The surface that this nanobody covered on the Trm112p-like protein of Giardia intestinalis was made up of several strands, a short loop linking two of them, and one side of a neighboring helix. All the structures and binding effects described here came from computation, not from measurement.

Target sequence: MYLSALGVLACPHCRAPFILSCTALQRDEFTDLHKRAKVSAILTRACWKRILNSCIAGKIAVPEKYALHDSDVVDPEALTDEEVDQFYELLFLQAVVEGELICSGCNKAYEIRNRIPRLTLLS

Starting nanobody sequence: EVQLVESGGGLVQPGGSLTLSCAASGFTFSEFHMAWYRQAPGKKRELVAFISKLGNTVYMDSVKGRFTISRDNAKNSVYLQMNSLRAEDTAVYYCAANLSRDPHASWGQGTLVTVSS

A model of the two together, with the target as the first chain:
Amino acid sequence: MYLSALGVLACPHCRAPFILSCTALQRDEFTDLHKRAKVSAILTRACWKRILNSCIAGKIAVPEKYALHDSDVVDPEALTDEEVDQFYELLFLQAVVEGELICSGCNKAYEIRNRIPRLTLLS
Amino acid sequence: EVQLVESGGGLVQPGGSLTLSCAASGFTFSEFHMAWYRQAPGKKRELVAFISKLGNTVYMDSVKGRFTISRDNAKNSVYLQMNSLRAEDTAVYYCAANLSRDPHASWGQGTLVTVSS
């Protein structure tokens, strides 16, 4: 599961945002021609505090300027090309191999196994 | 049987401090994430602080820098240190463990914190 998924996923039971507990992380290596567009698609969802909190909890490095950012909103038009590269690496190259998604509303936990979040109501 | 027992609540003046404790039993405490939730009168229960089984922490924005969650796996206990308390922190505080799909089975009975001058 890439960290960008924290901007789009919600608890299937109560629709509240997730907290990430990461026990295994892998950095993928890709060449991508659409970094700014992909980064912008996530950041416009006003999800930065949720992603940042998960990065702090997992000790995942974030763009330094935004490590103390006090808003869910990060303006993608204000990013330098270097900052776009840093956000792309964070959101689309850092993959959670093993861990859990914990619902902030109902405290239910959903396993991440082999890079796939198990978001079924059956377990 | 799973038990979560909160203690340490009480009446405190604004700017004061309290330490909440939660004693856990009936499960392998070190294998599970723990959290503190709170519920003010007429409001929905909300997450206050979370601590993973590995000790990583998450806080709600309004308590960052004032509250500290910690755990002691040897004592099967989780703690919430509350500093610089405000009137809006008045609530029943619940200890929670993520070991069951039934939220009632995963919650303590709560401890009341009242912040009033």
């Amino acid at each position: 599961m890439y960290l960008s998924a924290l901007g789009v996923l919600a608890c299937p039971h109560c629709r509240a945002p997730f907290i990430l507990s990461c026990t295994a992380l892998q950095r993928d290596e890709f060449t991508d021609l659409h970094k700014r567009a992909k980064v912008s698609a996530i950041l416009t969802r006003a999800c930065w505090k949720r992603i940042l909190n998960s990065c702090i909890a997992g000790k995942i490095a974030v763009p330094e300027k935004y490590a103390l950012h006090d808003s869910d909103v990060v303006d993608p038009e204000a990013l330098t090309d270097e900052e776009v590269d840093q956000f792309y690496e964070l959101l689309f190259l850092q993959a959670v191999v093993e861990g859990e998604l914990i619902c902030s509303g109902c405290n239910k936990a959903y396993e991440i196994r082999n890079r796939i979040p198990r978001l079924t109501l059956l377990s | 049987e799973v038990q979560l027992v909160e203690s340490g609540g009480g009446l405190v003046q604004p700017g004061g401090s309290l330490t909440l404790s939660c004693a856990a039993s009936g499960f392998t405490f070190s294998e599970f994430h723990m959290a503190w939730y709170r519920q003010a009168p007429g409001k929905k229960r909300e997450l206050v602080a979370f601590i993973s089984k590995l000790g990583n922490t998450v806080y709600m924005d309004s308590v960052k820098g004032r509250f500290t969650i910690s755990r002691d796996n040897a004592k099967n206990s989780v703690y919430l240190q509350m500093n610089s308390l405000r009137a809006e922190d008045t609530a029943v505080y619940y200890c929670a463990a993520n070991l069951s799909r039934d939220p009632h089975a995963s919650w303590g009975q709560g401890t009341l914190v009242t912040v009033s001058s």

Residues are numbered sequentially along each chain, not by an antibody scheme. At the start, the binder's His33 and Phe50 lay over the target's strands, its Asn56, Val58, Asp61 and Lys64 faced the helix, and its Tyr37, Ala97 and Trp107 met the stretch from target Ser104 to Asn107. Each round made one or two replacements in the working design, meaning the best one so far, and was judged against it.

## Round 1: F32Y

For the F32Y variant, the predicted binding affinity held steady. Neither phenylalanine nor tyrosine made lasting contact with the target from this CDR1 position, so the added hydroxyl had no partner there. Small shifts in contacts elsewhere brought no net benefit, and Phe32 stayed.

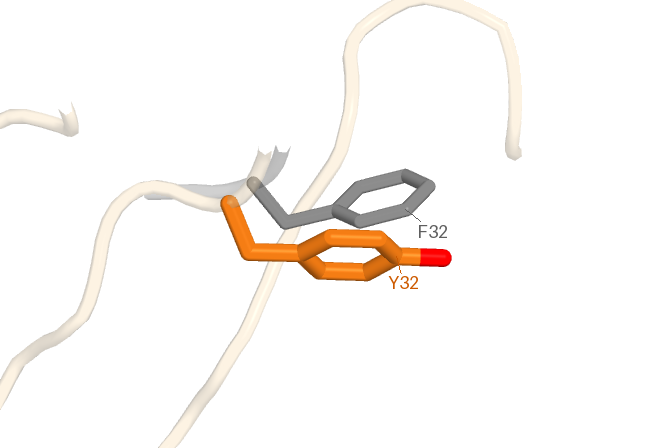
F32Y is shown with the old side chain in gray and the new one in orange; target residues, blue in the close-ups, are too distant to appear here. Dashes in these pictures mark polar contacts in a single prediction; the text follows the consensus of the predictions, so the two can differ.

## Round 2: F50L

The complex between the target and the F50L variant was predicted to be less tight than that of the working design. In CDR2, Phe50 had rested against the target's Ile19 and Ile102. The variant could not be placed reliably, but leucine probably covered this hydrophobic patch less well than a broad aromatic ring. Phe50 was kept.

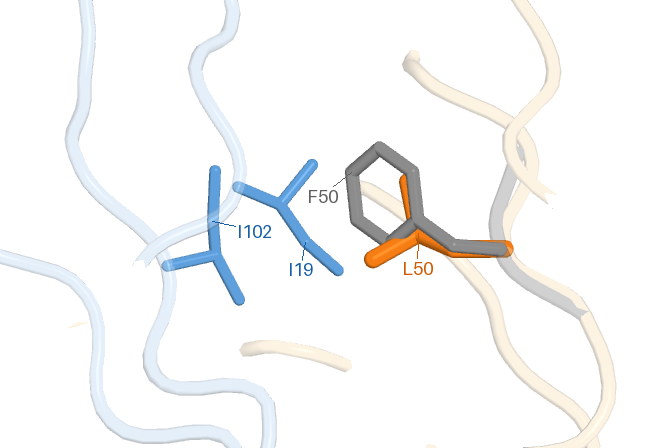
F50L is shown by target Ile19 and Ile102, with the variant laid onto the earlier design's pose.

## Round 3: H33R

The H33R variant was expected to bind the target less avidly than the working design. His33, in CDR1, had hydrogen-bonded to target Glu100 and leaned on target Ile102. Arginine can pair with glutamate, but its long side chain may have fitted poorly where a compact ring had sat. No dependable model of the complex emerged, and His33 remained.

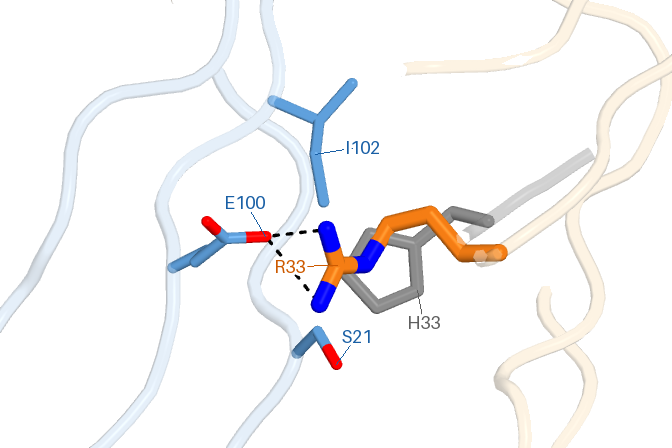
H33R is shown with target Ser21, Glu100 and Ile102.

## Round 4: S52K+A97H

The computed effect of S52K+A97H on binding was a probable impairment. Ser52 in CDR2 had only grazed target Ser21, while Ala97 in CDR3 had hydrogen-bonded through its backbone to target Asn107. Either larger side chain might have crowded the interface, but the variant's placement was uncertain and their effects could not be separated. Neither was kept.

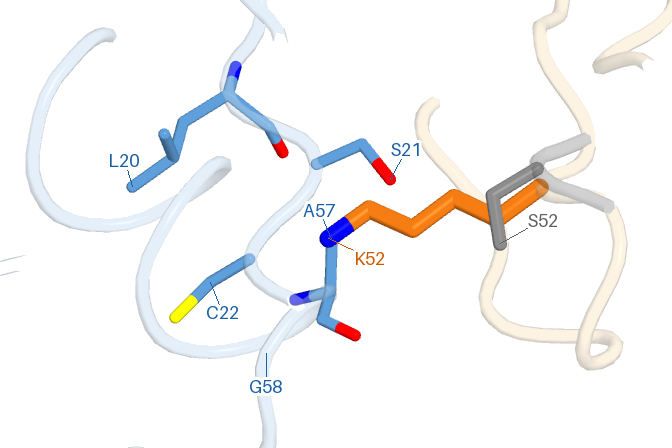
S52K is overlaid on the earlier design's pose, near target Leu20, Ser21, Cys22, Ala57 and Gly58.

## Round 5: V58M

In modelled binding, the V58M variant was essentially unchanged. Val58 in CDR2 had lain against Asn53 and Ala57 of the target's helix. Methionine still touched target Asn53 but exchanged Ala57 for Ile19, apparently an even trade. The working design retained valine.

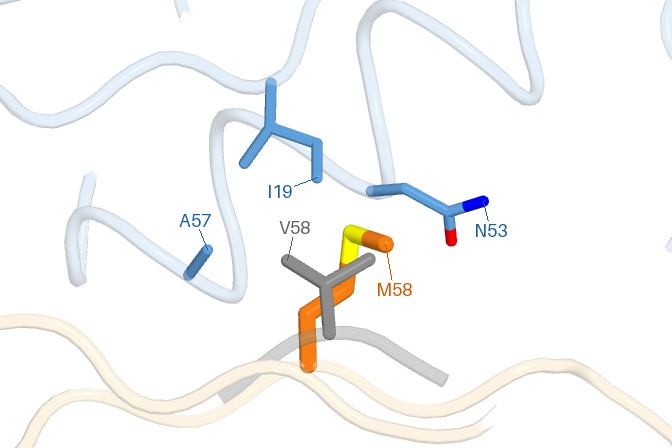
V58M is shown with target Ile19, Asn53 and Ala57.

## Round 6: L99S

The prediction for the L99S variant came down to this: it bound the target better. Leu99 in CDR3 had made no stable contact, and serine only brushed target Glu100 and Ala109. Next door, however, binder Asn98 settled against target Asn107, and the backbone of binder Ser100 hydrogen-bonded to target Glu100. Binder Tyr37 also gained a bond to the backbone of target Cys103, while binder Arg101 lost its bond to target Lys108. A small polar residue may have let CDR3 sit closer. L99S was carried forward.

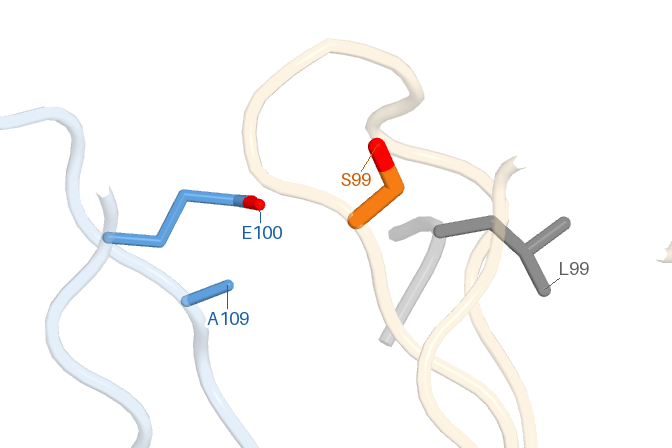
L99S is shown by target Glu100 and Ala109, with the old binder laid onto the new pose.

## Round 7: V58L+D102R

For the V58L+D102R variant, the computed affinity improved. Leu58 touched target Ile19 and Asn53, where valine had touched Asn53 and Ala57. Binder position 102, in CDR3, stayed clear of the target with either charge. Methionine had made the same contacts as leucine without benefit, so contacts alone did not explain the gain, which could have come from leucine's shape, the charge reversal or both. Both replacements entered the working design.

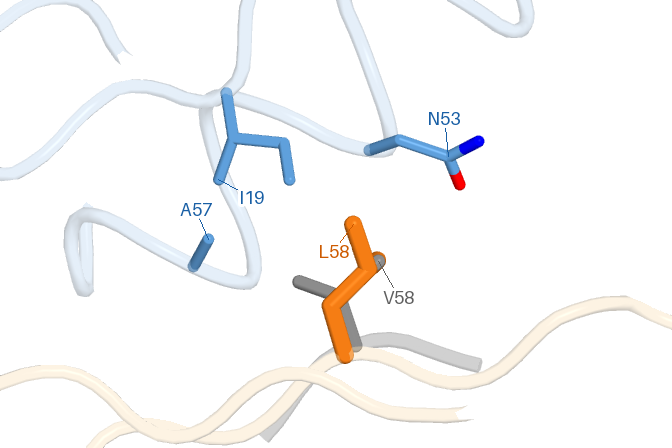
V58L is shown beside target Ile19, Asn53 and Ala57.

## Round 8: L54F

The modelled complex with the L54F variant was about as tight as that of the working design. Leu54 in CDR2 had skimmed target Cys22 and Thr23, and phenylalanine pressed more fully on Thr23. That small, partly polar partner probably offered a ring little to bury. Leu54 stayed.

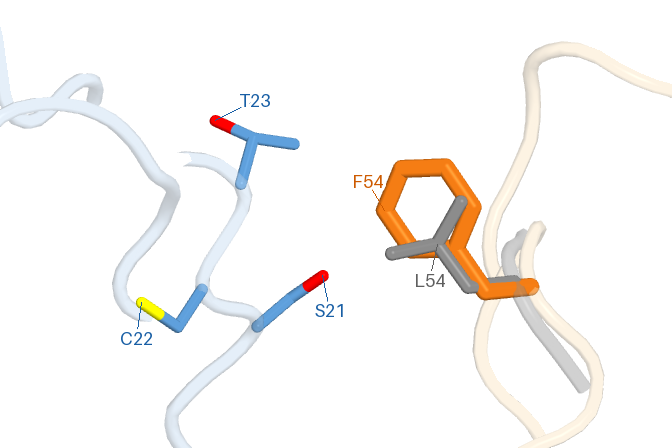
L54F is shown with target Ser21, Cys22 and Thr23.

## Round 9: A105N

The A105N variant was expected to bind more avidly than the working design. Ala105 in CDR3 had simply rested on target Asn107. Asparagine preserved that contact and added hydrogen bonds to Asn107 and to the backbone of target Cys106. Its amide, able both to donate and to accept, seemed suited to this polar edge.

Binder Ala97 also regained its backbone bond to target Asn107 and binder Tyr37 reached target Gly105, although binder Asn98 stopped packing against Asn107. A105N was adopted.

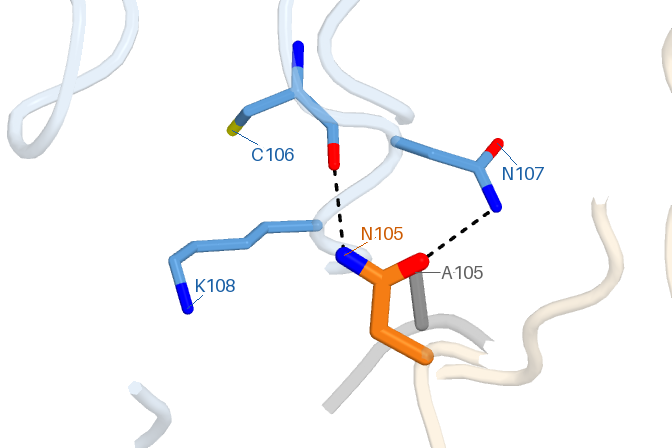
A105N is shown with target Cys106, Asn107 and Lys108.

## Round 10: F50V+S100M

The predicted effect of F50V+S100M on binding was a severe impairment. Phe50 had covered target Ile19 and Ile102, while Ser100 in CDR3 had hydrogen-bonded to target Glu100 and nestled against Ala109, Tyr110 and Glu111. No trustworthy pose was found for the variant. Valine may have been too small for its site and methionine too large, though neither was tested alone. Both were dropped.

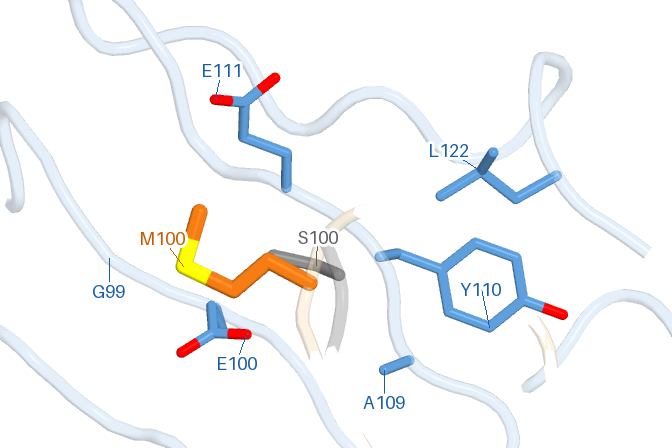
S100M is overlaid on the earlier design's pose, with target residues including Glu100, Ala109, Tyr110 and Glu111.

## Round 11: L58S+A96H

In computed binding, the L58S+A96H variant was greatly impaired. Leu58 had contacted target Ile19 and Asn53, and Ala96 in CDR3 had just reached target Asn107. Serine removed hydrophobic surface at one site and histidine added bulk at the other. Either could have been costly, but the variant's orientation was too uncertain to tell. The working design stood.

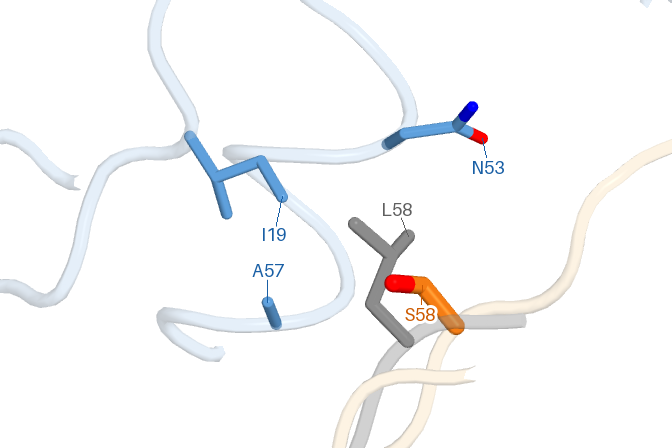
L58S is shown with target Ile19, Asn53 and Ala57.

## Round 12: L54V+N105H

For the L54V+N105H variant, the predicted affinity declined. Val54 lost leucine's faint touch on target Cys22 and Thr23. His105 lay against target Lys108, giving up asparagine's hydrogen bonds to target Cys106 and Asn107. New contacts from binder Asn98 to target Ile102 and Asn107 evidently did not compensate. The histidine was the likelier cause, though not an isolated one, and neither replacement was kept.

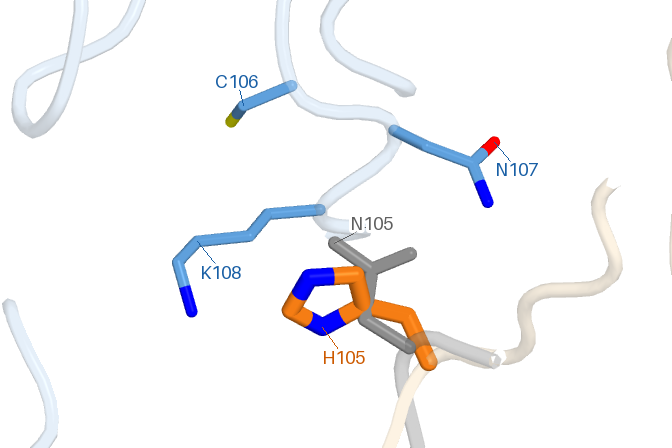
N105H is shown beside target Cys106, Asn107 and Lys108.

## Round 13: S99M

The complex with the S99M variant was predicted to hold less tightly than that of the working design. Like serine, methionine only brushed target Glu100 and Ala109. Elsewhere, gains included a salt bridge from binder Arg101 to target Glu111, while binder Tyr37 left target Gly105, so the contacts gave no clear explanation. Since leucine had also fared worse than serine, the position appeared to prefer a small or polar residue. Ser99 remained.

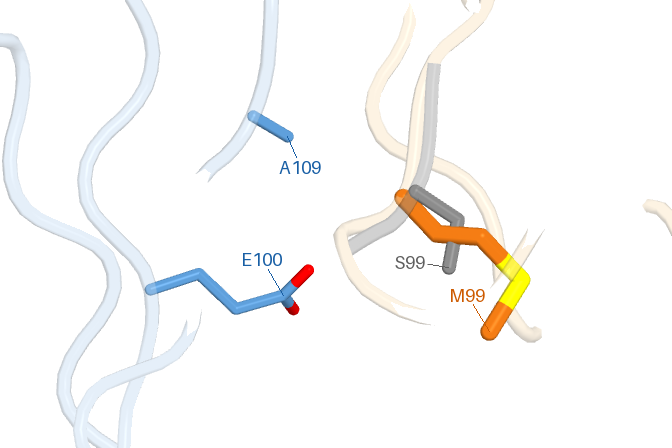
S99M is shown with target Glu100 and Ala109.

## Round 14: N98S+P103W

The N98S+P103W variant was expected to bind more avidly than the working design. In CDR3, Asn98 had hydrogen-bonded to the backbone of target Asn107 and touched Ala109, whereas serine tucked against Asn107. Trp103 grazed target Lys108, where proline had made no lasting contact.

Binder Trp107 gained contact with target Cys106, but binder Leu47 left target Ser104 and binder Asn105 lost its hydrogen bonds. These changes did not readily account for the improvement, and they suggested that the Asn105 bonds were dispensable here. Both replacements were carried forward.

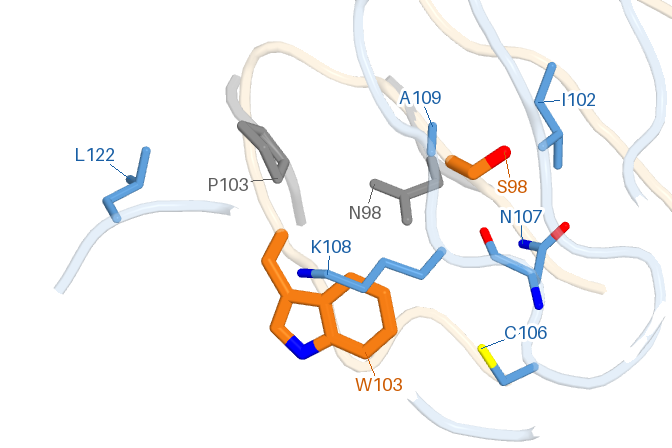
N98S+P103W is shown with target residues including Ile102, Cys106, Asn107, Lys108 and Ala109.

## Round 15: R101S+W103P

The computed effect of R101S+W103P on binding was probably a wash. Neither arginine nor serine at binder position 101 held on to the target. The restored Pro103 met target Ser123 in place of tryptophan's light touch on Lys108, and binder Leu47 returned to target Ser104. This part of CDR3 seemed tolerant, and the working design kept Arg101 and Trp103.

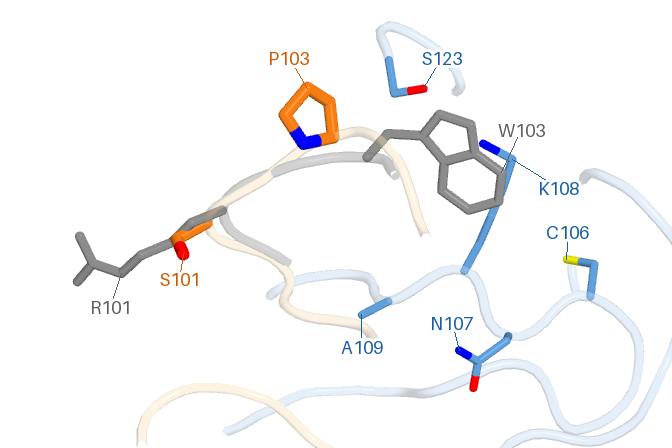
R101S+W103P is shown with target Cys106, Asn107, Lys108, Ala109 and Ser123.

## Round 16: S100N

In predicted binding, the S100N variant was impaired. Asparagine reproduced serine's hydrogen bonds to target Glu100 and its packing against target Glu100, Ala109, Tyr110 and Glu111, so no missing contact explained the decline. The larger side chain may have fitted this snug site with more strain. Ser100 stayed.

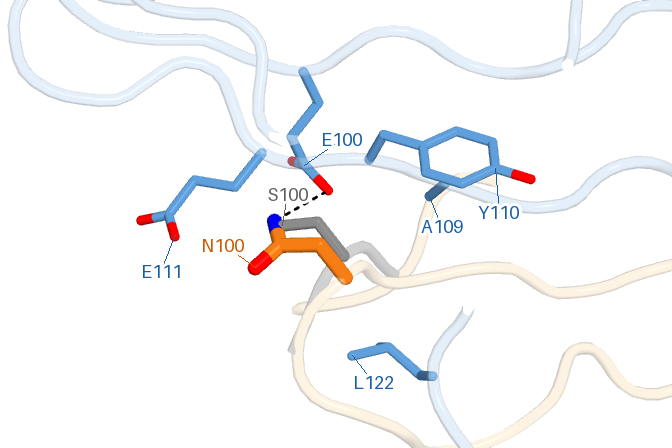
S100N is shown with target Glu100, Ala109, Tyr110, Glu111 and Leu122.

## Round 17: N56Y+A96M

For the N56Y+A96M variant, the prediction was blunt: it bound the target far worse. Asn56 in CDR2 had hydrogen-bonded to the backbone of target Ala57 and touched Ala57 and Lys59. Tyrosine lost that bond and lay across target Ile19, Asn53 and Ala57. Met96, like alanine, contacted target Asn107.

The whole binder shifted. Its Asn105 regained a bond to the backbone of target Cys106, but its Tyr37 lost hold of target Cys103 and Ser104. Extra bulk at either replaced site may have levered the framework away, and neither replacement was kept.

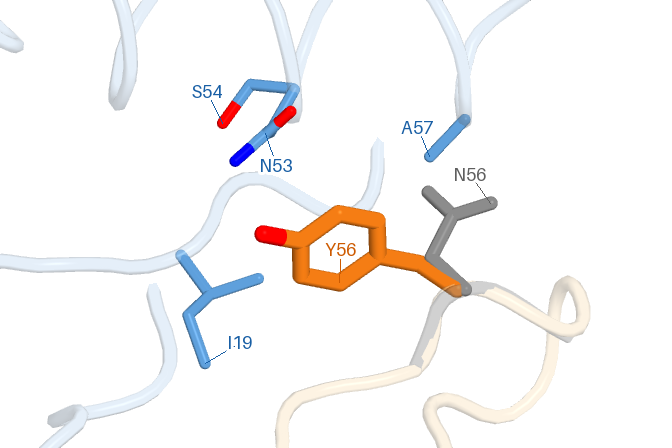
N56Y is shown by target Ile19, Asn53, Ser54 and Ala57, with the old binder laid onto the new pose.

## What the target wanted

The best design overall was the working design from round 14, which carried V58L+N98S+L99S+D102R+P103W+A105N and was predicted to bind far better than the start.

Final sequence: EVQLVESGGGLVQPGGSLTLSCAASGFTFSEFHMAWYRQAPGKKRELVAFISKLGNTLYMDSVKGRFTISRDNAKNSVYLQMNSLRAEDTAVYYCAASSSRRWHNSWGQGTLVTVSS

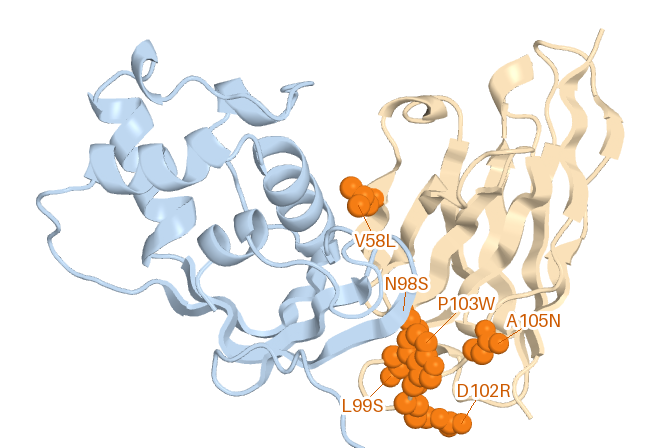
The whole final complex is shown with the target in pale blue, the binder in pale orange and the side chains that differ from the start as orange spheres.

The predictions favored an aromatic Phe50 over the target's Ile19 and Ile102, and a compact, hydrogen-bonding His33 beside target Glu100. Toward the helix, they favored a hydrophobic residue at binder position 58, with Asn56 bonded to the backbone of target Ala57. In the confidently modelled final complex, binder Tyr37 held the backbone of target Cys103 and Ser104, and binder Trp107 covered target Cys106 and Asn107. Binder Lys53 and Asp61 formed salt bridges with target Glu100 and Lys49, respectively.

In CDR3, the predictions favored small side chains from position 96 to 100, which probably let the binder's backbone approach target Glu100 and Asn107. Single replacements supported serine at binder positions 99 and 100, as well as asparagine at 105, whereas the evidence for 96 to 98 came only from pairs. The changes to avoid, by these predictions, were shrinking Phe50, putting arginine in place of His33, and adding bulk where CDR3 lay close against the target.